Student: The target is a TPM domain-containing protein from Moraxellaceae, with this sequence: MRHIPQKSLSRLFRQLIFVPYLHNRWLSGELKMTLSKRIAQAERGHRGEIRLIIENHLPIGIAYDKDCHGRALQLFGEYGVWDTAHNTGVLIYVNLCEHDLQIIADRGIDAHACDNWQSLCQNTLIYFKKGEMADGLEWLIGEIGRLLNQYFPCDDVSGNELPDAVVYLK

The binder is a nanobody that starts as: EVQLVESGGGVVQPGGSLRLSCVASRIISSLKSMAWYRQTPGNQRDWLATIKKSGNSNYADSVKGRFTVSRDNAKNTVYLQMNSLRPEDTALYYCRDVASDYWGQGTLVTVSS

The predicted pose of the binder on its target:
Amino acid sequence: MRHIPQKSLSRLFRQLIFVPYLHNRWLSGELKMTLSKRIAQAERGHRGEIRLIIENHLPIGIAYDKDCHGRALQLFGEYGVWDTAHNTGVLIYVNLCEHDLQIIADRGIDAHACDNWQSLCQNTLIYFKKGEMADGLEWLIGEIGRLLNQYFPCDDVSGNELPDAVVYLK
Amino acid sequence: EVQLVESGGGVVQPGGSLRLSCVASRIISSLKSMAWYRQTPGNQRDWLATIKKSGNSNYADSVKGRFTVSRDNAKNTVYLQMNSLRPEDTALYYCRDVASDYWGQGTLVTVSS
């Protein structure tokens, strides 16, 4: 049985008092373009597709019932990360309010790289704790690309199946 | 810029069905992902379903098995077939072009005796 997140009034309250302006200054339009280019580079040579979604806080309407993992699963469905020919989509989800990082891999990937995701998350969060958000994300995108190239190489990739643009949810 | 126009909303009894349409105003080979949402007063919009240009689709748990999204790319139209409607499905239904973040004006669905 899959984990069902517990209801949390404290989680809801954190979203209500979160001040995005103090926490999102690092995410410039220029950085979003740079991260999008890093995603495009990281997708070369393999079947894997990478999407990055950054969100200020959980939507108030779901924060009582869902944690960041549940939100990431919803966004995986909503933004079509599942829509690849070999089920090789990977979602990177960052929640600024919860200071949380989720990596959601589709069925074609999960069986091969499961233990690596936890280590990658832990290392990326170390960057975040130092205030090095951009460096952490660039490192993570590169590492996911390297792992996907190791496990799912493809000599003749005809095109990108998912958009590379970074999604920012205010 | 893309204009999206929803239609097909109305009043229906519980257990009934409705088919919503969303017509794009311009030729949109770039409309890769289209999605349906609904909103009740005082709440955020809820994601219901996404459909890709290929016809592949995914659904929120709350509507899976009851709602079906489809598209006709030649007519630049996306459909939402809603079956086994319940009073809690009463909402303003929106379509969205996910890539451009453009939304329609919404079409009202009321499920009531």
């Amino acid at each position: 049985m899959r984990h069902i997140p517990q209801k949390s009034l404290s989680r809801l309250f954190r979203q209500l008092i979160f001040v995005p302006y103090l926490h999102n200054r690092w995410l410039s339009g220029e950085l979003k373009m740079t991260l999008s280019k890093r995603i495009a580079q990281a997708e070369r040579g393999h079947r894997g597709e990478i999407r990055l979604i950054i969100e200020n806080h959980l939507p108030i309407g779901i924060a009582y019932d869902k944690d960041c993992h549940g939100r990431a699963l919803q966004l995986f469905g909503e933004y079509g990360v599942w829509d690849t020919a070999h089920n090789t989509g990977v979602l990177i989800y960052v929640n600024l309010c919860e200071h949380d990082l989720q990596i959601i891999a589709d069925r074609g990937i999960d069986a091969h790289a499961c233990d690596n995701w936890q280590s990658l998350c832990q290392n990326t969060l170390i960057y975040f704790k130092k205030g090095e958000m951009a460096d952490g994300l660039e490192w993570l995108i590169g590492e996911i690309g390297r792992l996907l190239n190791q496990y799912f190489p493809c000599d003749d990739v005809s095109g990108n199946e998912l958009p590379d643009a970074v999604v920012y949810l205010k | 810029e893309v204009q999206l126009v929803e239609s097909g909303g109305g009043v229906v009894q519980p257990g009934g069905s409705l088919r919503l349409s969303c017509v794009a105003s311009r030729i949109i080979s770039s409309l890769k992902s289209m999605a349906w949402y609904r909103q009740t007063p005082g709440n955020q919009r809820d994601w219901l379903a996404t459909i890709k240009k290929s016809g592949n689709s995914n659904y929120a748990d709350s509507v899976k098995g009851r709602f079906t999204v489809s598209r006709d790319n030649a007519k630049n139209t996306v459909y939402l077939q809603m079956n086994s409607l319940r009073p809690e499905d009463t909402a303003l239904y929106y379509c969205r072009d996910v890539a451009s973040d453009y939304w329609g004006q919404g079409t009202l669905v009321t499920v009531s005796s």

Where does it sit?

Tutor: Against a helical stretch of the target bearing Gly77, Glu78 and Tyr79, and the following loop with Gly80, Trp82 and Asp83. Numbering runs sequentially along each chain, not by an antibody scheme. All the structures and binding effects here are computed predictions, not measurements.

Student: Arg96→Phe in the binder's CDR3: keep or toss?

Tutor: Toss; predicted binding worsens greatly. Arg96 forms a salt bridge with target Glu78 and a hydrogen bond to Tyr79. Phenylalanine can make neither, which probably explains why this mutant has no reliable placement.

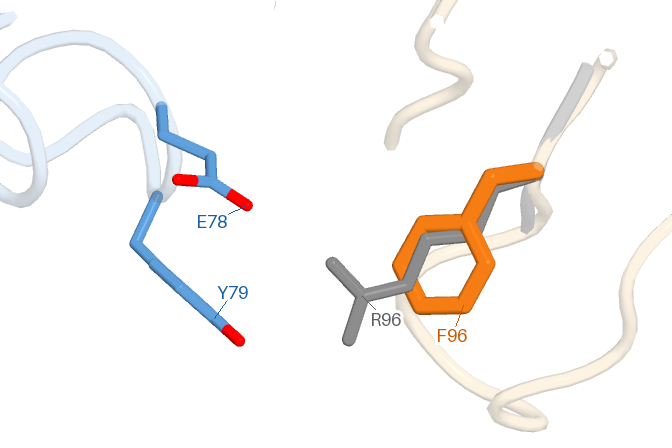
Arg96→Phe overlaid on the earlier pose, with the old side chain gray, the new one orange, and target Glu78 and Tyr79 blue. These views use one predicted model apiece and draw its polar contacts as dashes; only those that persist from model to model count as bonds in the text.

Student: Would Lys52→Asn in CDR2 make a stronger or weaker candidate?

Tutor: Stronger, by prediction, and it becomes the best design so far. Like lysine, asparagine rests against target Trp82 and Asp83, but its short amide adds a hydrogen bond to Asp83. That seems to outweigh binder Asn56 losing its own bond to Asp83 and its packing against Trp82.

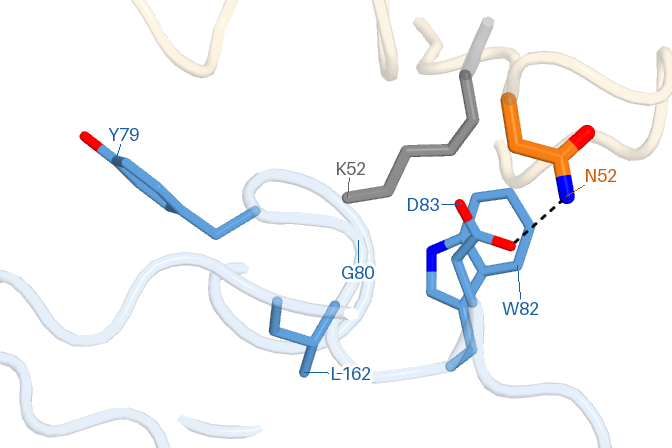
Lys52→Asn beside target Gly80, Trp82 and Asp83.

Student: Could Asn58→Tyr in CDR2, with Val98→Leu in CDR3, give a tighter hold?

Tutor: Yes, a tighter modelled hold, and both carry forward. Tyr58 lies against target Gly77 and Trp82 as asparagine does, perhaps offering more surface. Val98 grazes target Glu78 and Tyr79, while Leu98 here grazes only Glu78. Since the swaps come together, neither can take the credit.

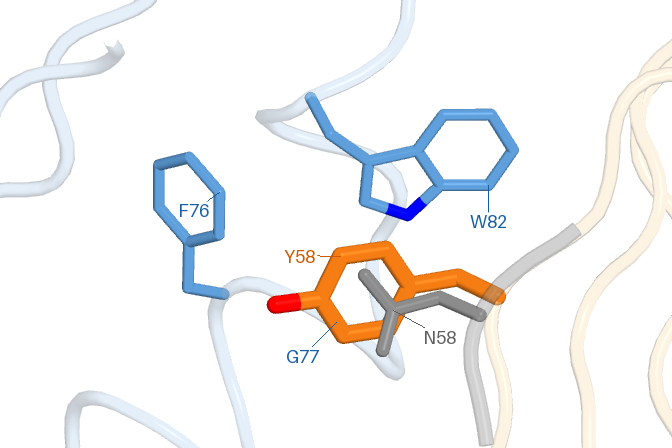
Asn58→Tyr beside target Phe76, Gly77 and Trp82.

Student: Does Ser33→Leu in CDR1 leave affinity intact?

Tutor: Predicted affinity actually increases, so Leu33 joins the best design so far. Serine only brushes target Asp83, whereas leucine settles against Gly80. Glycine leaves its backbone accessible, and the longer nonpolar side chain plausibly covers it.

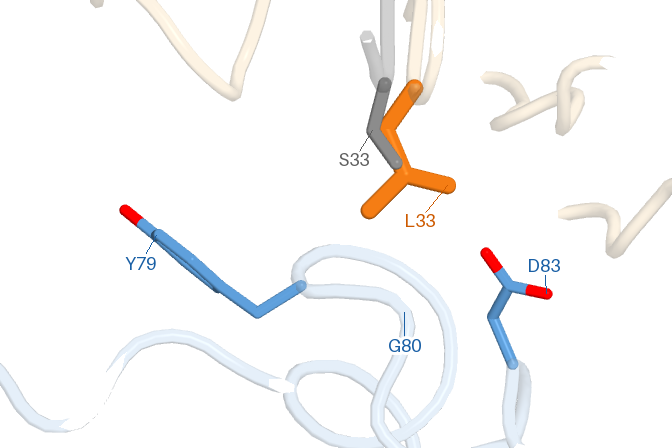
Ser33→Leu near target Tyr79, Gly80 and Asp83.

Student: Asn56→Ser in CDR2: keep or toss?

Tutor: Either; computed binding is about the same, so Asn56 stays. Both small polar residues merely skim target Trp82, leaving little to gain or lose.

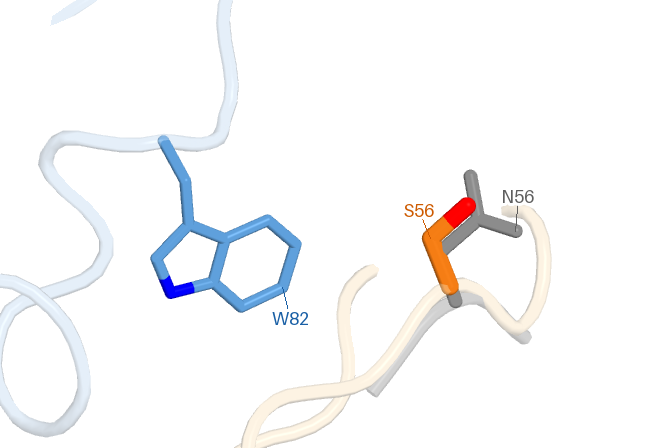
Asn56→Ser beside target Trp82.

Student: Would the CDR2 mutant Thr50→Leu be a stronger or weaker candidate?

Tutor: Far weaker, the prediction suggests. Thr50 hydrogen-bonds to the backbone of target Glu78 and nestles against Trp82. Leucine lacks the hydroxyl and is bulkier, and either difference could explain why no dependable complex emerges.

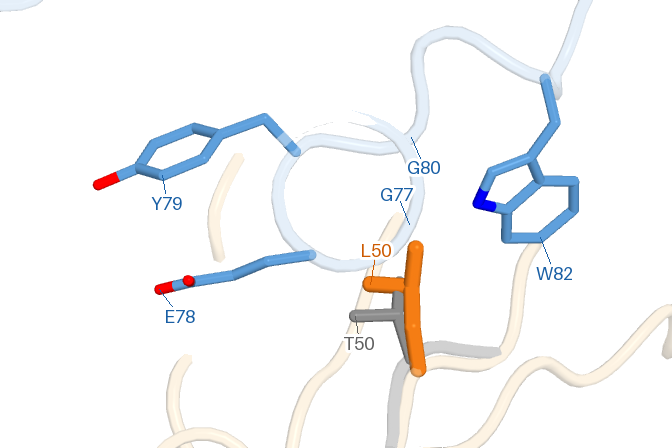
Thr50→Leu overlaid on the earlier pose, near target Glu78 and Trp82.

Student: Could Asn52→Asp tighten the hold?

Tutor: No, the expected hold is much looser, with no trustworthy pose. Aspartate is shaped like asparagine but cannot donate the hydrogen bond to target Asp83, and the two negative charges probably repel.

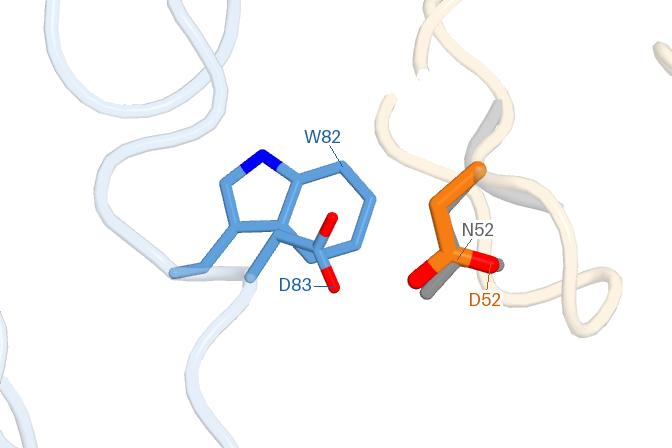
Asn52→Asp overlaid on the earlier pose, beside target Trp82 and Asp83.

Student: Does Tyr58→Phe leave affinity intact?

Tutor: Yes, predicted affinity is essentially intact, and Tyr58 stays. Both rings lie against target Gly77 and Trp82, so the tyrosine hydroxyl appears dispensable.

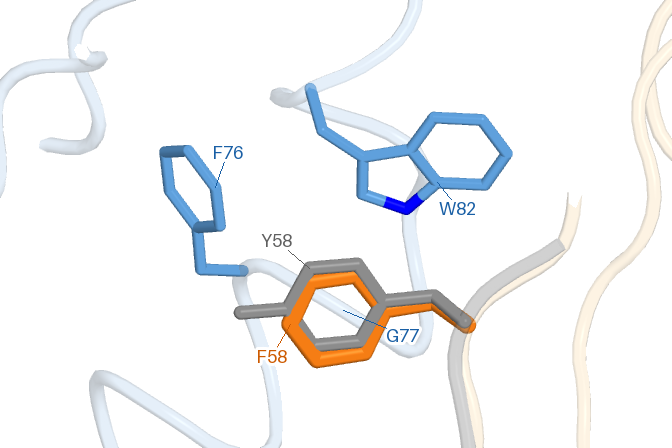
Tyr58→Phe beside target Phe76, Gly77 and Trp82.

Student: Tyr58→Gly: keep or toss?

Tutor: Toss; modelled binding worsens. Without a side chain, the position loses target Gly77 and scarcely reaches Trp82. Glycine may also make the binder's backbone more flexible.

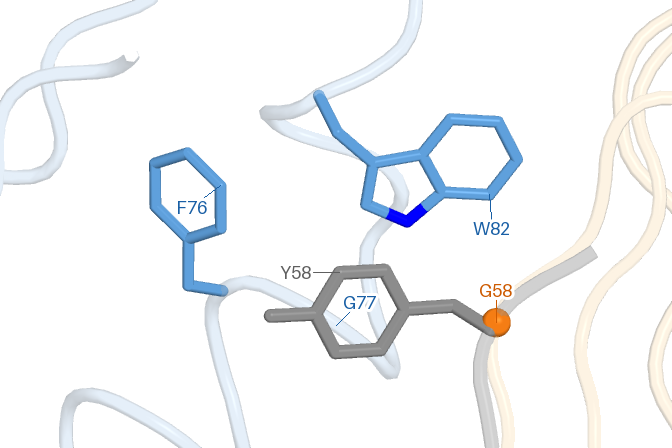
Tyr58→Gly beside target Phe76, Gly77 and Trp82.

Student: Would Ser57→Asp in CDR2 make a stronger or weaker candidate?

Tutor: Neither; it is predicted to be about equivalent, and Ser57 remains. Either residue makes only glancing contact with target Trp82, so the added charge presumably sits too far out to matter.

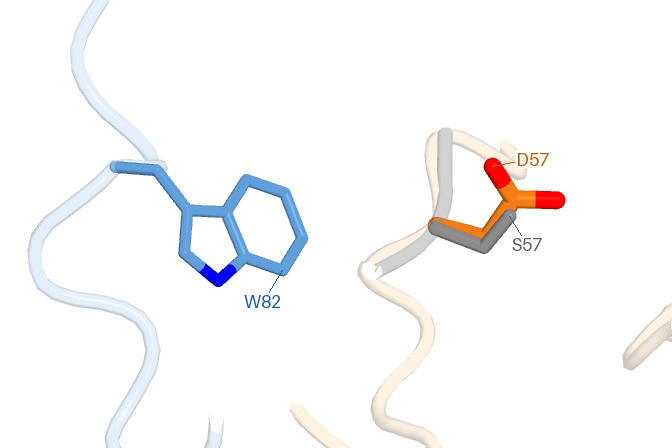
Ser57→Asp beside target Trp82.

Student: Could Asn52→Lys with Tyr58→Gly give a tighter hold?

Tutor: No, a far looser computed hold. Lys52 leaves target Trp82, though it touches Asp83, bonds to its backbone and forms a salt bridge with Glu161. Gly58 loses target Gly77 and hardly meets Trp82. The binder shifts: its Leu33 gains target Tyr79 and its Asn56 bonds to Asp83, but its Trp47 loses Gln74 and its Thr50 loses Trp82. The new contacts apparently cannot repay the lost packing, much of it around Trp82.

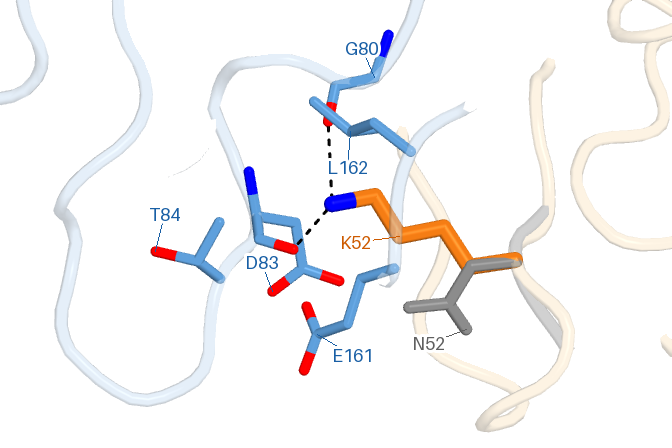
Asn52→Lys near target Asp83 and Glu161, with the old binder overlaid on the new pose.

Student: Does Thr50→His with Tyr58→Phe leave affinity intact?

Tutor: No, predicted affinity drops sharply, and the binder's position is uncertain. Phe58 alone is tolerated, which points to His50. Its ring probably cannot fit beside target Trp82 while reproducing threonine's bond to the Glu78 backbone.

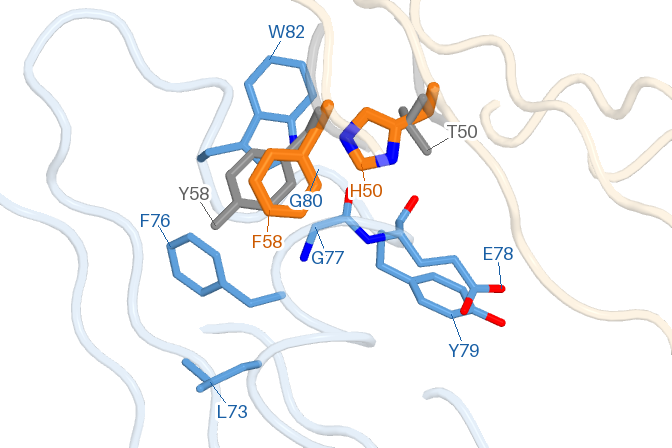
Thr50→His and Tyr58→Phe overlaid on the earlier pose, near target Gly77, Glu78 and Trp82.

Student: Thr50→Tyr plus Asn52→Met: keep or toss?

Tutor: Toss; expected binding is much worse, with no convincing arrangement. Larger side chains replace the two that hydrogen-bond to the target's Glu78 backbone and Asp83. Crowding and lost bonds are both plausible, but the swaps' shares cannot be separated.

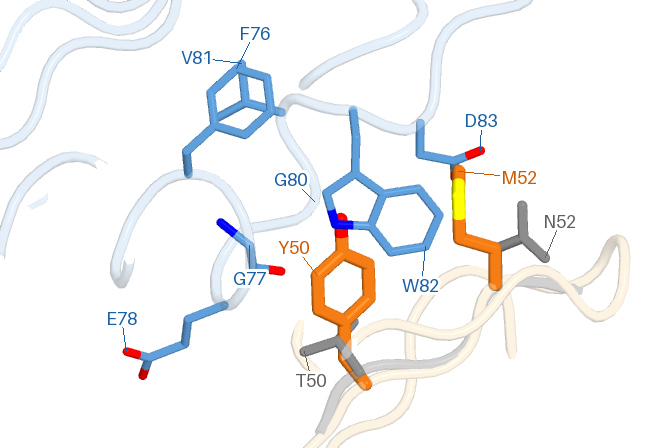
Thr50→Tyr and Asn52→Met overlaid on the earlier pose, near target Glu78, Trp82 and Asp83.

Student: Would Asn52→His with Leu98→Asp be a stronger or weaker candidate?

Tutor: Much weaker in the prediction, which cannot place it reliably. In the best design so far, Leu98 now rests on target Tyr79, a contact that a charged aspartate may suit poorly. Histidine may also disturb the fit at target Trp82 and Asp83. Either or both could be responsible.

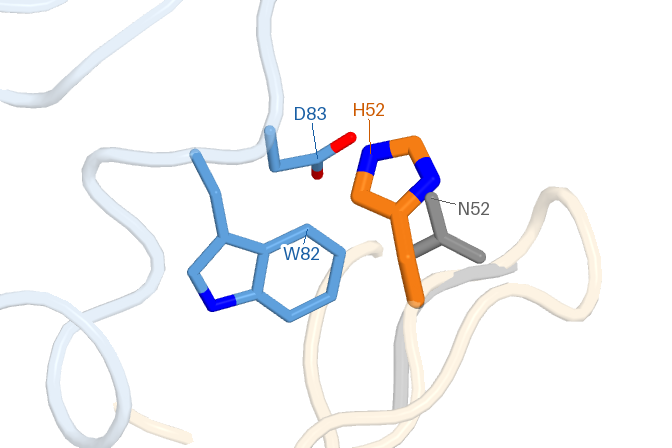
Asn52→His overlaid on the earlier pose, beside target Trp82 and Asp83.

Student: Could Tyr58→Asp tighten the hold?

Tutor: No, the modelled hold stays similar, and Tyr58 is retained. Aspartate still lies against target Gly77 and Trp82. Considering glycine's result, the position seems to need a side chain, though not necessarily a ring.

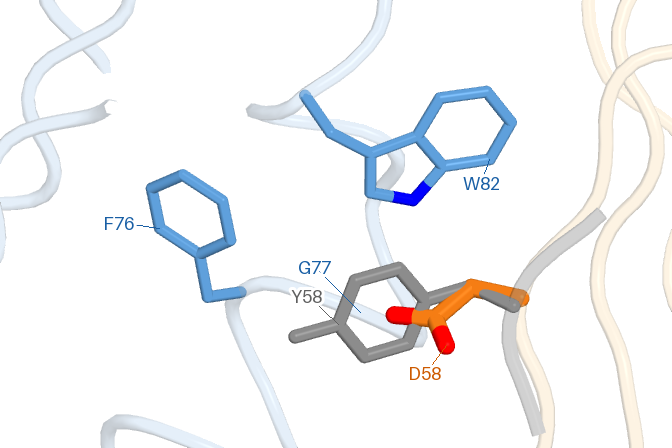
Tyr58→Asp beside target Phe76, Gly77 and Trp82.

Student: Does Asn52→Val leave affinity intact?

Tutor: No, computed affinity drops. Valine keeps contact with target Trp82 and Asp83, and binder Asn56 regains packing against Trp82. But a nonpolar side chain cannot hydrogen-bond to Asp83, which is the likely cost.

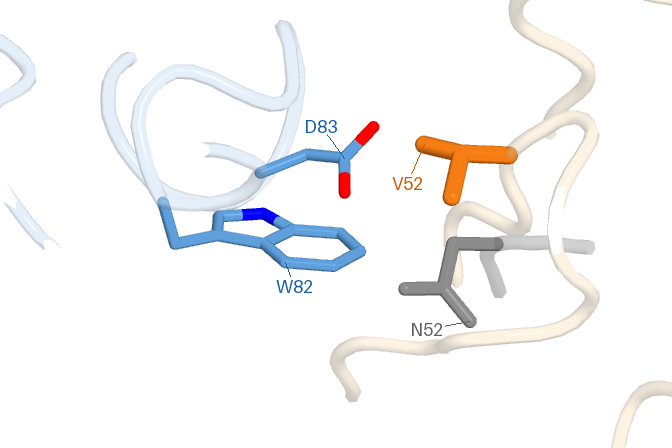
Asn52→Val beside target Trp82 and Asp83.

Student: Lys32→Thr in CDR1, with Tyr58→Glu: keep or toss?

Tutor: Either; predicted binding hardly changes, so neither carries forward. Lys32 only brushes target Asp83, and threonine makes no lasting contact. Glu58 gives up target Gly77 but keeps Trp82, perhaps the more important partner.

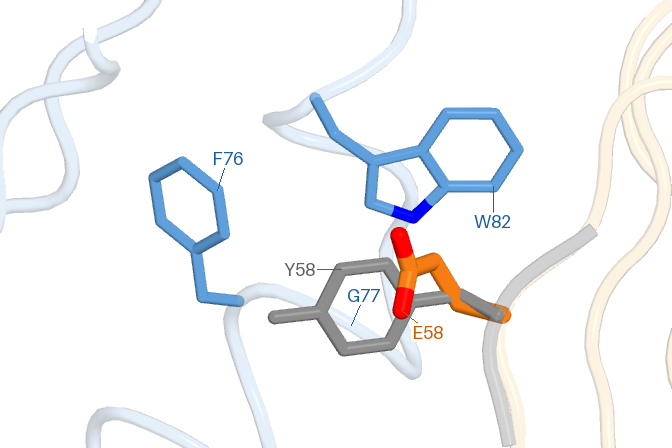
Tyr58→Glu beside target Phe76, Gly77 and Trp82.

Student: Would Asn52→Arg make a stronger or weaker candidate?

Tutor: Far weaker, by prediction. Arginine keeps target Trp82, bonds to the backbones of Gly80 and Glu161, lies against Glu161 and Leu162, and forms a salt bridge with Glu161. Binder Leu33 and Thr50 also gain packing against target Tyr79 and Glu78, respectively. Yet position 52 loses Asp83, and confining a long charged side chain may be costly. The contacts alone don't explain so large a fall.

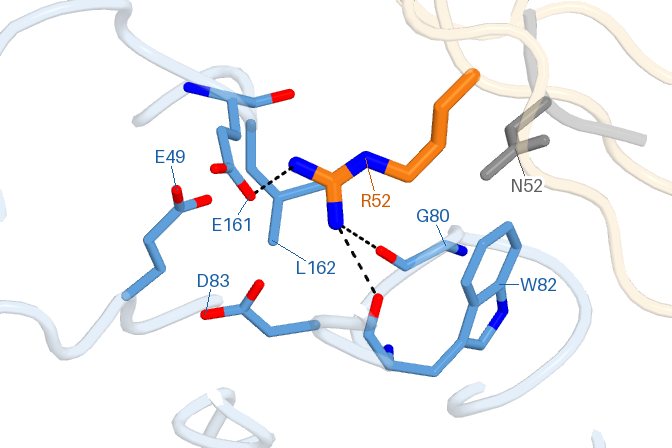
Asn52→Arg among target Gly80, Trp82, Asp83, Glu161 and Leu162.

Student: Which design is best overall?

Tutor: The one carrying Ser33→Leu, Lys52→Asn, Asn58→Tyr and Val98→Leu. It is predicted to bind far better than the start, with a confidently modelled interface. Its sequence is: EVQLVESGGGVVQPGGSLRLSCVASRIISSLKLMAWYRQTPGNQRDWLATINKSGNSYYADSVKGRFTVSRDNAKNTVYLQMNSLRPEDTALYYCRDLASDYWGQGTLVTVSS

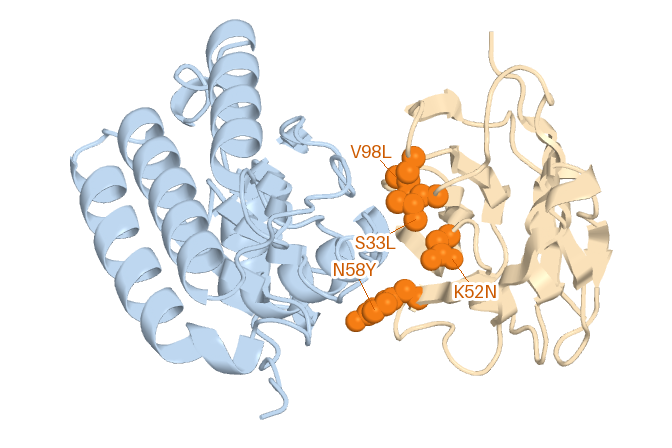
The whole final complex, with the target pale blue, the binder pale orange, and side chains that differ from the start as orange spheres.

Student: So what does this target want from a binder?

Tutor: The predictions favor surrounding target Glu78, with a salt bridge from binder Arg96, a hydrogen bond from framework Tyr37, packing from framework Trp47, and a bond to its backbone from the small Thr50. The two framework roles rest on contacts alone, since no swap tests them. At binder position 52, they favor a compact, neutral hydrogen-bond donor, asparagine, facing target Asp83.

Around that core, they favor leucine at 33 over target Gly80, and a side chain at 58, aromatic or acidic, that reaches target Trp82. Binder Leu98 rests on target Tyr79, though its separate benefit is untested, and binder positions 32, 56 and 57 look tolerant.

They argue against losing the arginine at 96, adding bulk at 50, putting glycine at 58, or making 52 charged or nonpolar, even when the swap brings new contacts.